# Shaping a minibinder for an SMP-30/gluconolactonase/LRE family protein

The binder covers a surface of loops and strands where aromatic and methionine side chains lie among charged ones. This surface belongs to the target, an SMP-30/gluconolactonase/LRE family protein from Colwelliaceae. The 84-residue minibinder meets it mainly through helices 1 and 4.

Target: MTLILDKKFDLNCGLAEGCVWSAIDNAFYWVDIVKSHLYKYSLTYDSLQCFNTPEQPANIMLTQSSGLLLVSLFDGLYLFDVSKESWQLWLDVEPNKTLRINDGCVDVNGNIWLGTMLMSPDKQGIEHDMGKYGRLFKISPNKVATIEKEVIAIFNLATFSIDNNSFYYADSFTNEIYACDFDTSTSTLSNQHVFCKLDDKYGHPDGGTTDSEGFIWSARWDGKGIARISPNGELAQFYPLTTSQVTNVCFGGEDLKTVLVTTASLTNESEADGGSVQLFRCDVAGSLPNIVPISLNS

Starting binder: KDFDEAFYIARFVLLKIMRKKNEEDAEKVLEEFEKKAEGFYKEMYEMLKEIYEEKKEKNLSPEEVYDLYLEKLEELYKERRKKQ

The two are predicted to dock like this:
Amino acid sequence: MTLILDKKFDLNCGLAEGCVWSAIDNAFYWVDIVKSHLYKYSLTYDSLQCFNTPEQPANIMLTQSSGLLLVSLFDGLYLFDVSKESWQLWLDVEPNKTLRINDGCVDVNGNIWLGTMLMSPDKQGIEHDMGKYGRLFKISPNKVATIEKEVIAIFNLATFSIDNNSFYYADSFTNEIYACDFDTSTSTLSNQHVFCKLDDKYGHPDGGTTDSEGFIWSARWDGKGIARISPNGELAQFYPLTTSQVTNVCFGGEDLKTVLVTTASLTNESEADGGSVQLFRCDVAGSLPNIVPISLNS
Amino acid sequence: KDFDEAFYIARFVLLKIMRKKNEEDAEKVLEEFEKKAEGFYKEMYEMLKEIYEEKKEKNLSPEEVYDLYLEKLEELYKERRKKQ
Repeated sequence: MTLILDKKFDLNCGLAEGCVWSAIDNAFYWVDIVKSHLYKYSLTYDSLQCFNTPEQPANIMLTQSSGLLLVSLFDGLYLFDVSKESWQLWLDVEPNKTLRINDGCVDVNGNIWLGTMLMSPDKQGIEHDMGKYGRLFKISPNKVATIEKEVIAIFNLATFSIDNNSFYYADSFTNEIYACDFDTSTSTLSNQHVFCKLDDKYGHPDGGTTDSEGFIWSARWDGKGIARISPNGELAQFYPLTTSQVTNVCFGGEDLKTVLVTTASLTNESEADGGSVQLFRCDVAGSLPNIVPISLNS
Repeated sequence: KDFDEAFYIARFVLLKIMRKKNEEDAEKVLEEFEKKAEGFYKEMYEMLKEIYEEKKEKNLSPEEVYDLYLEKLEELYKERRKKQ
């Protein structure tokens, strides 16, 4: 089982992240956090578009409507209409402006799970209590936000198991991947435990996803590859890449066997492929991402 | 220049210095950061170097390193506000 390189975008992204496949749009989306860019790669047209974001972005979630995205920016969620190139604040999530949204995903019931982390002093110079740790928010399609976990240094991964009975997330600073039980009837987490901690040579967990066989794909920041981790928390395969800072991975294409991998050039100037975005073919399919059940009139 | 970029770099350096078996890589990352060390980067370099030395001397856990980073970052922010 191997990843076969199909296409490489030499974008020199500062910190590419937040990738997702939209079956409705037949396109991959991702962001460059540092450069405040959002990219769309259409498989239909084999074309790449780049859009400016009004603030630094973190990740992208899908909605019910073609070309309408819910995008995590610095401290809130924004609706982005791709055809109009227009941005609208949907929800201001994190009241402490020393924290920012870093990563997240959508559960089977359409709730958004977003992690925050310490960033830098408030850009506006407003005096605020310095936050210590990031938090995990659950946000309903009706804009009800609750804090579900605290004391997270660098929230990453995060993905649901294929059967929706487990939630996985990582703290890149502890280098641990945690598993929680997920109750689909209440959209609640319980029984958190350490699922996996790979050897330090594999770097740190960054973004990730779940494949159709129930394996967790963990992009390894400063690990020069992607770890495929079994449901039992054991390393099953490791896919080496050509650059050290591998930030995220997602599945797409009509058969869900196209794998998109994001990377970073930040602090990585000596590596030619740093900040590239690469597409691979894979023998194992992913699964469709869950969507937030909102539309243009919501 | 780019305050958010310096912060991302500092986080990268923190993750490198946390790696138990790779002192040489941590020292190389600190040396590269030192070469860029002017203005805010210099303040960040001094902070990260102090954290690295204390981690080495006391064999700090990841949580202890992160708490130390939070303390020093708060001090750095307070000092910058005094100068404004």

All structures and outcomes here are computed by a model, and none is measured in a lab. Each candidate modifies the best design so far, and its substitutions carry forward only where stated. Target residues are marked as such; all others are the binder's.

## Helix 1 and its neighbors

What does F12->W + E63->K + L73->F do? On helix 1, F12 rests against target W221 and T267. On helix 4, E63 grazes target T174, and L73 meets target L118 and M130.

Prediction: This candidate is a poorer predicted binder. W12 keeps only target W221, K63 hydrogen-bonds to target Y133, and F73 has no stable partner. The larger rings may fit badly.

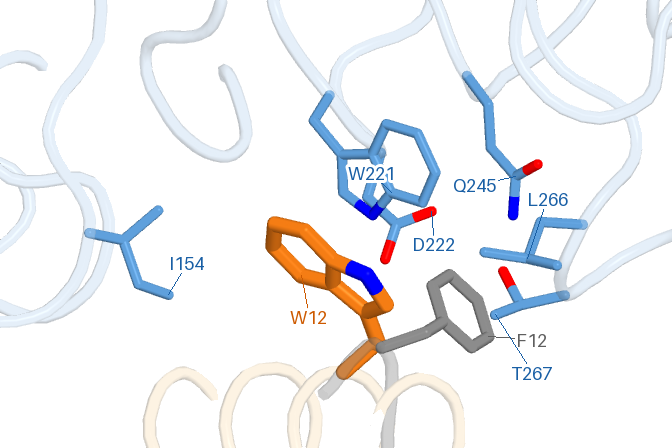
F12->W near target W221 and T267, with the old side chain gray, the new one orange and target residues blue. Here and below, any dashes link polar atoms that lie close in one sampled model; the discussion ignores those that don't recur across predictions.

How does F7->A + R19->E fare? Both are on helix 1: F7 lies against target M119 and S120, while R19 touches target H204 and forms a salt bridge with target D222.

Prediction: Predicted affinity decreases sharply, and no reliable bound arrangement emerges. Glutamate may repel target D222, though losing the F7 ring could also matter.

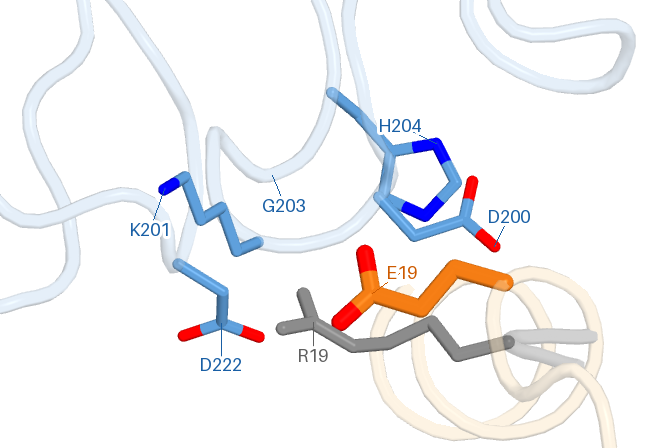
R19->E near target D200, H204 and D222.

What about L15->S alone? This helix 1 leucine nestles among target I154, F173, H204 and W221.

Prediction: The candidate is far less likely to bind, by the model, and cannot be placed with confidence. Serine is probably too small and polar for this largely aromatic patch.

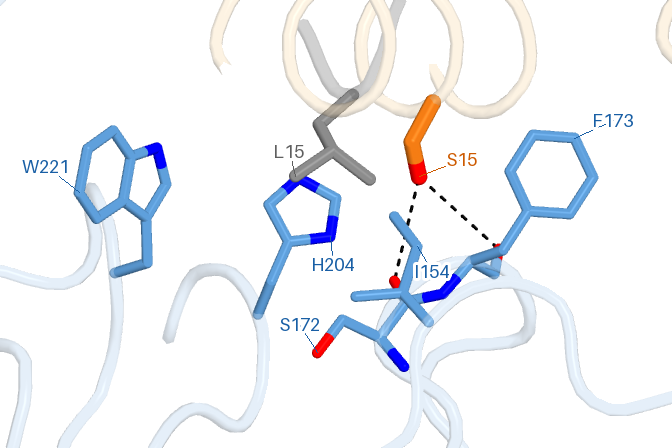
L15->S among target I154, F173, H204 and W221.

What follows from R11->L + K16->Y + R19->K? Along helix 1, R11 touches target M117 and I154, while K16 and R19 both pair with target D222.

Prediction: The combination is predicted to be damaging, and the binder's placement is uncertain. Disturbing both salt bridges is a plausible cause, but no substitution is isolated.

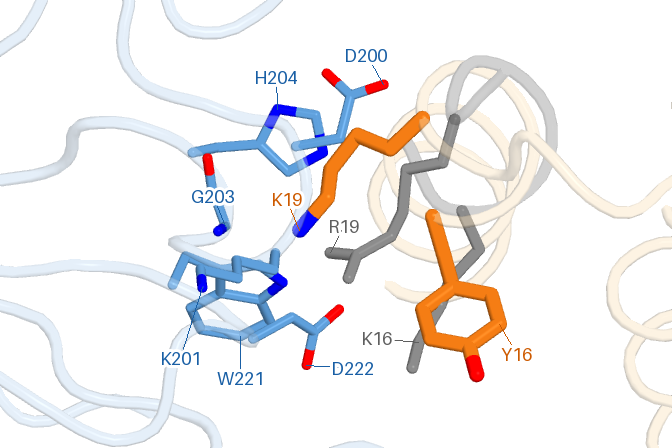
R19->K and K16->Y near target H204, W221 and D222.

## Helix 4 beside target K132

Does L70->A change anything? L70 leans on target K132 and Y133.

Prediction: Predicted affinity increases, and the substitution is kept. A70 still touches target K132, which now also contacts Y66 and forms a salt bridge with D67. The smaller side chain may give that lysine room to settle.

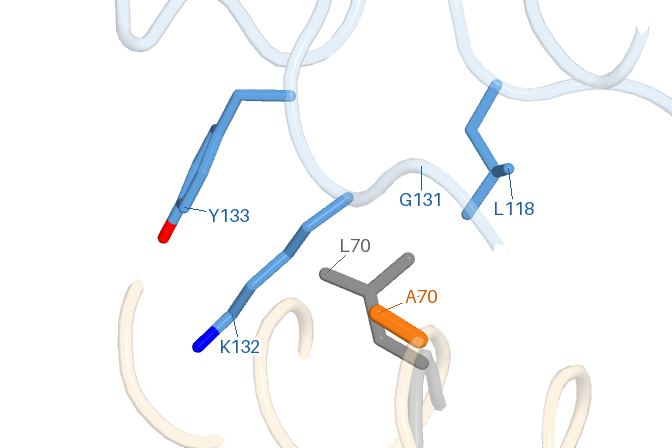
L70->A beside target K132 and Y133.

And E71->D, next door? E71 has no consistent contact with the target.

Prediction: The change is predicted to be tolerated, without gain. D71 forms a salt bridge with target K132, perhaps too exposed to water to add much.

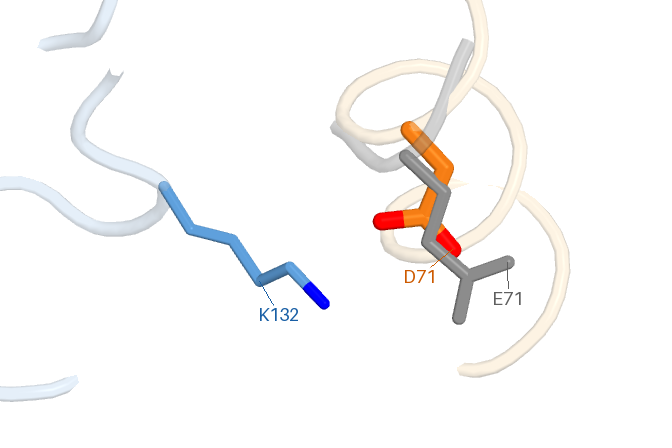
E71->D beside target K132.

## Around target I154, F173 and W221

What happens with R11->L + P62->K? R11 lies against target M117 and I154, and P62, on helix 4, brushes target F173.

Prediction: This is a better predicted binder, and both substitutions carry forward. L11 contacts target I154, and Y8 gains a hydrogen bond to target R100. K62 sits near the like-charged target K197, so leucine's fit to a nonpolar patch is the likelier explanation, although neither change is tested alone. The earlier loss involving R11->L may therefore reflect its companions.

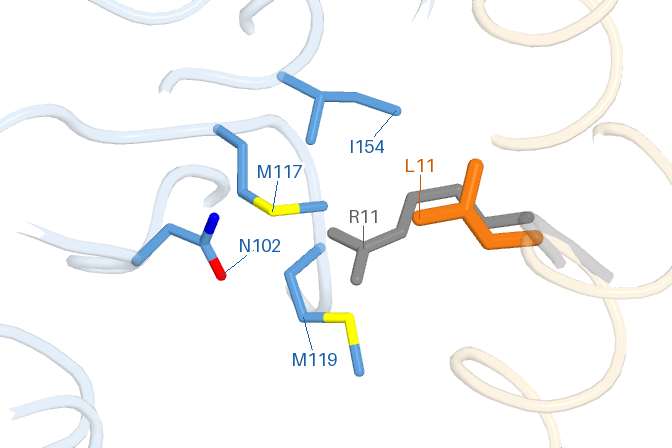
R11->L near target M117 and I154.

How does L14->N turn out? L14, on helix 1, presses against target F173.

Prediction: It is predicted to be severely damaging. N14 holds no lasting contact, and F12 loses target L15 and T267. A polar amide probably covers the aromatic ring poorly.

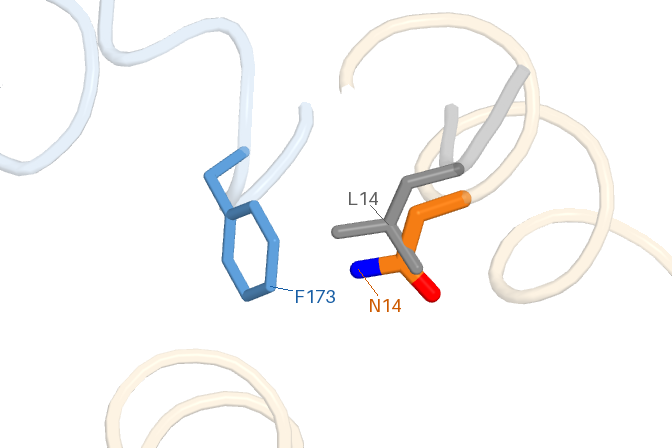
L14->N beside target F173.

What comes of F12->S + Y69->W + E74->F? F12 now touches target L15, W221, L266 and T267. On helix 4, Y69 has no regular target partner, and E74 meets target M130.

Prediction: The set is predicted to be advantageous and joins the best design so far. S12 hydrogen-bonds to target W221, F74 rests on target P121, and W69 still lacks a partner. Y8 adds a hydrogen bond to target Q56. Serine may let helix 1 reseat while phenylalanine adds nonpolar contact, but the credit cannot be divided.

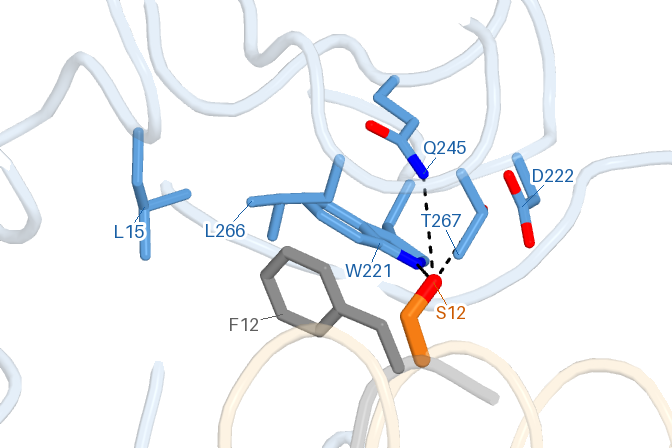
F12->S near target L15, W221, L266 and T267.

## The target loops bearing P121 and Y133

What is the effect of Y77->R? This helix 4 tyrosine lies on target P121 and D122.

Prediction: Predicted affinity holds about level. R77 only skims target residues including P121, D122 and E127, and F74 loses target P121. A ring here seems dispensable.

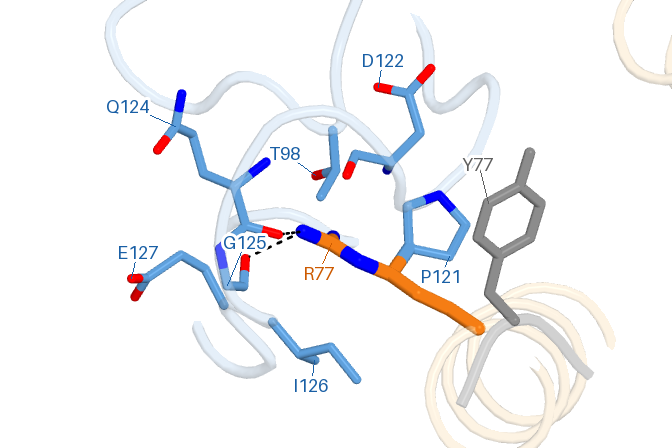
Y77->R near target P121, D122 and E127.

Where does F7->E + L15->V + Y77->W lead? F7 contacts target M117 and M119, L15 meets target F173 and H204, and Y77 touches target P121 and D122.

Prediction: The candidate is about as likely to bind, by the model. E7 hydrogen-bonds to target S120, V15 keeps both partners, and W77 covers target S120 and P121. S12 loses its hydrogen bond, so gains and losses may cancel.

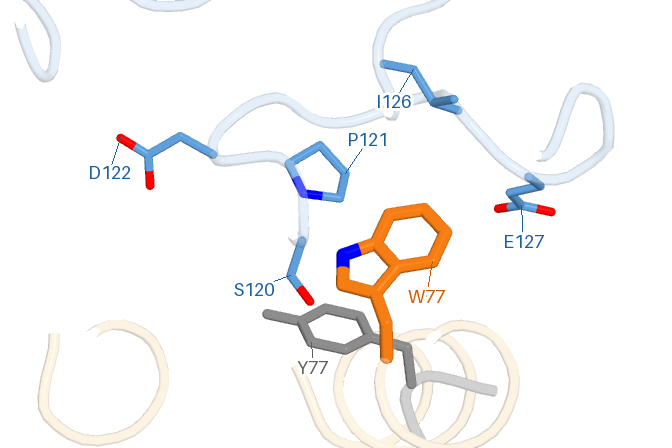
Y77->W near target S120, P121 and D122.

What about Y66->W + D67->S on helix 4? Y66 touches target K132, Y133, A153 and F173, and D67 hydrogen-bonds to target Y133.

Prediction: The result is a comparable predicted binder. W66 retains tyrosine's hydrogen bond to the backbone of target K132 and reaches target I154, while S67 touches target K132. Either aromatic side chain appears to serve.

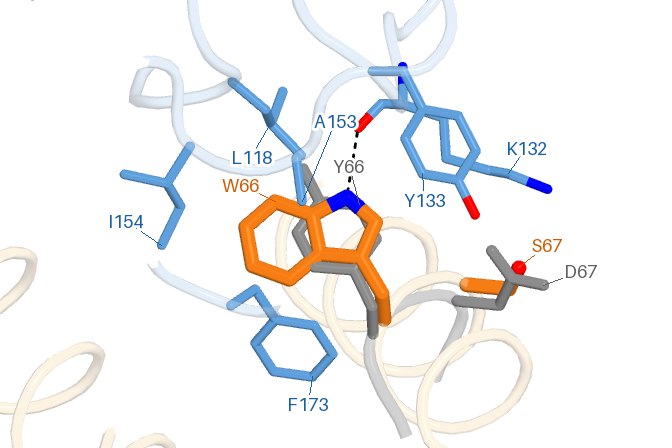
Y66->W and D67->S near target K132, Y133 and F173.

## Across both contact helices

Does L11->Q + K16->H + R81->Y shift the balance? L11 contacts target I154. K16 grazes target D222 and T267, and R81, on helix 4, brushes target D122, G125 and E127.

Prediction: Predicted affinity hardly moves. Q11 meets target M117 and I154, H16 hydrogen-bonds to target D222, and Y81 lies against target K123 and I126. Losing L15's backbone hydrogen bond to target H204 may offset these additions.

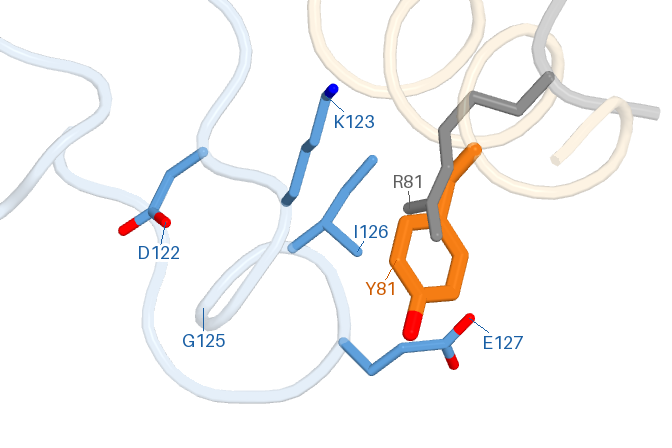
R81->Y near target K123, I126 and E127.

How does L15->M compare? L15 sits against target F173 and H204.

Prediction: Methionine is predicted to be tolerated, with no advantage. It keeps both partners, as valine does. Set beside the serine result, this suggests that nonpolar character matters more than exact shape.

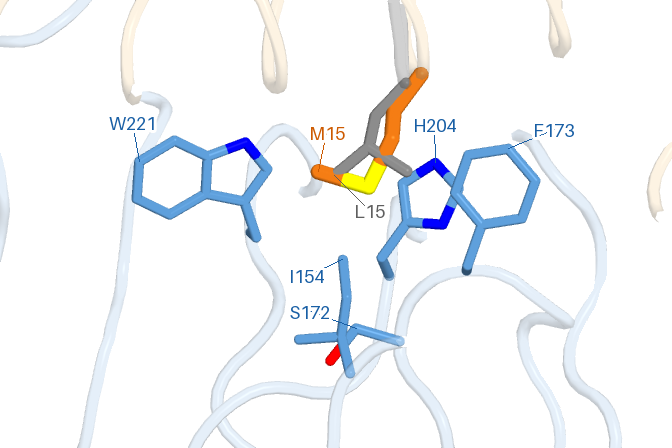
L15->M near target F173 and H204.

What does F3->Y + F7->M + K62->V bring? Early in helix 1, F3 touches target S120, and F7 meets target M117 and M119. K62 is close to target K197.

Prediction: By the model, binding is about equally likely. Y3 has no stable contact, M7 keeps target M119, and V62 meets target F173 and T174. Relief of charge repulsion may balance the lost packing.

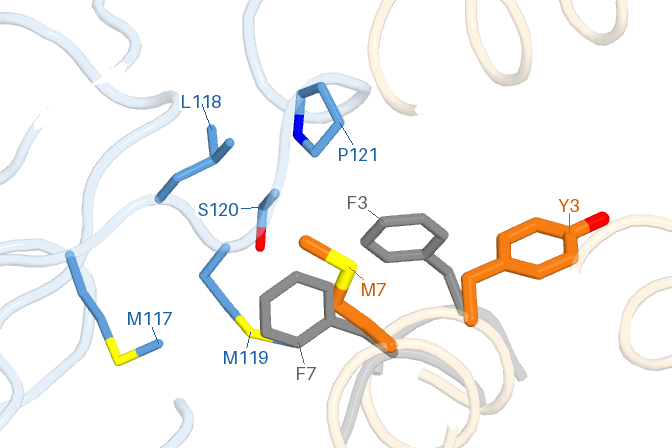
F7->M and F3->Y near target M117, M119 and S120.

And D67->S + Y77->V? D67 hydrogen-bonds to target Y133, and Y77 rests on target P121 and D122.

Prediction: Predicted affinity is essentially unchanged. S67 only grazes target K132 and Y133, and V77 contacts target P121 and I126. Neither original side chain appears essential.

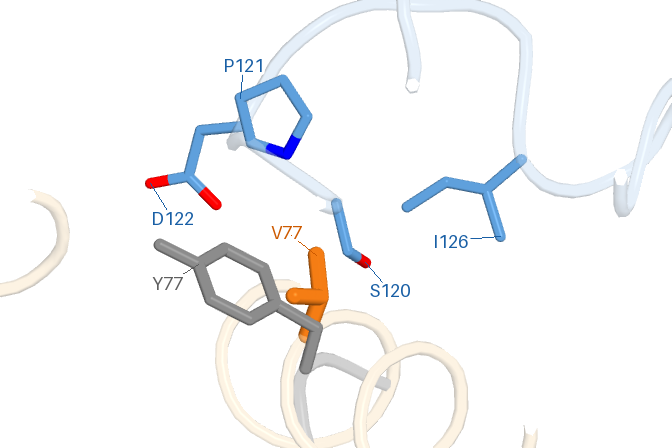
Y77->V near target P121 and I126.

## The whole interface

The best design overall carries R11->L + F12->S + P62->K + Y69->W + L70->A + E74->F. It is a far better predicted binder than the start, with a confidently modelled interface.

Final binder: KDFDEAFYIALSVLLKIMRKKNEEDAEKVLEEFEKKAEGFYKEMYEMLKEIYEEKKEKNLSKEEVYDLWAEKLFELYKERRKKQ

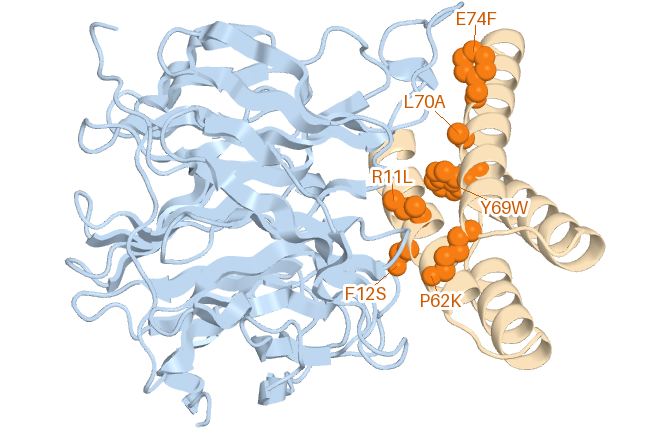
The final complex, with the target pale blue, the binder pale orange and side chains that differ from the start as orange spheres.

On helix 1, the predictions favor nonpolar side chains at 14 and 15 against target F173, with 15 also meeting target H204. They appear to favor keeping R19 paired with target D222, although it changes only alongside other residues. Y8, never varied, hydrogen-bonds to target Q56 and R100. On helix 4, they favor a small residue at 70 beside target K132 and accept tyrosine or tryptophan at 66.

L11, S12 and F74 belong to favored combinations, with their individual contributions unresolved, while positions 7, 67 and 77 accept some variety. The predictions argue against small polar residues at 14 or 15 and, less certainly, against a negative charge at 19 or larger side chains at 12 and 73.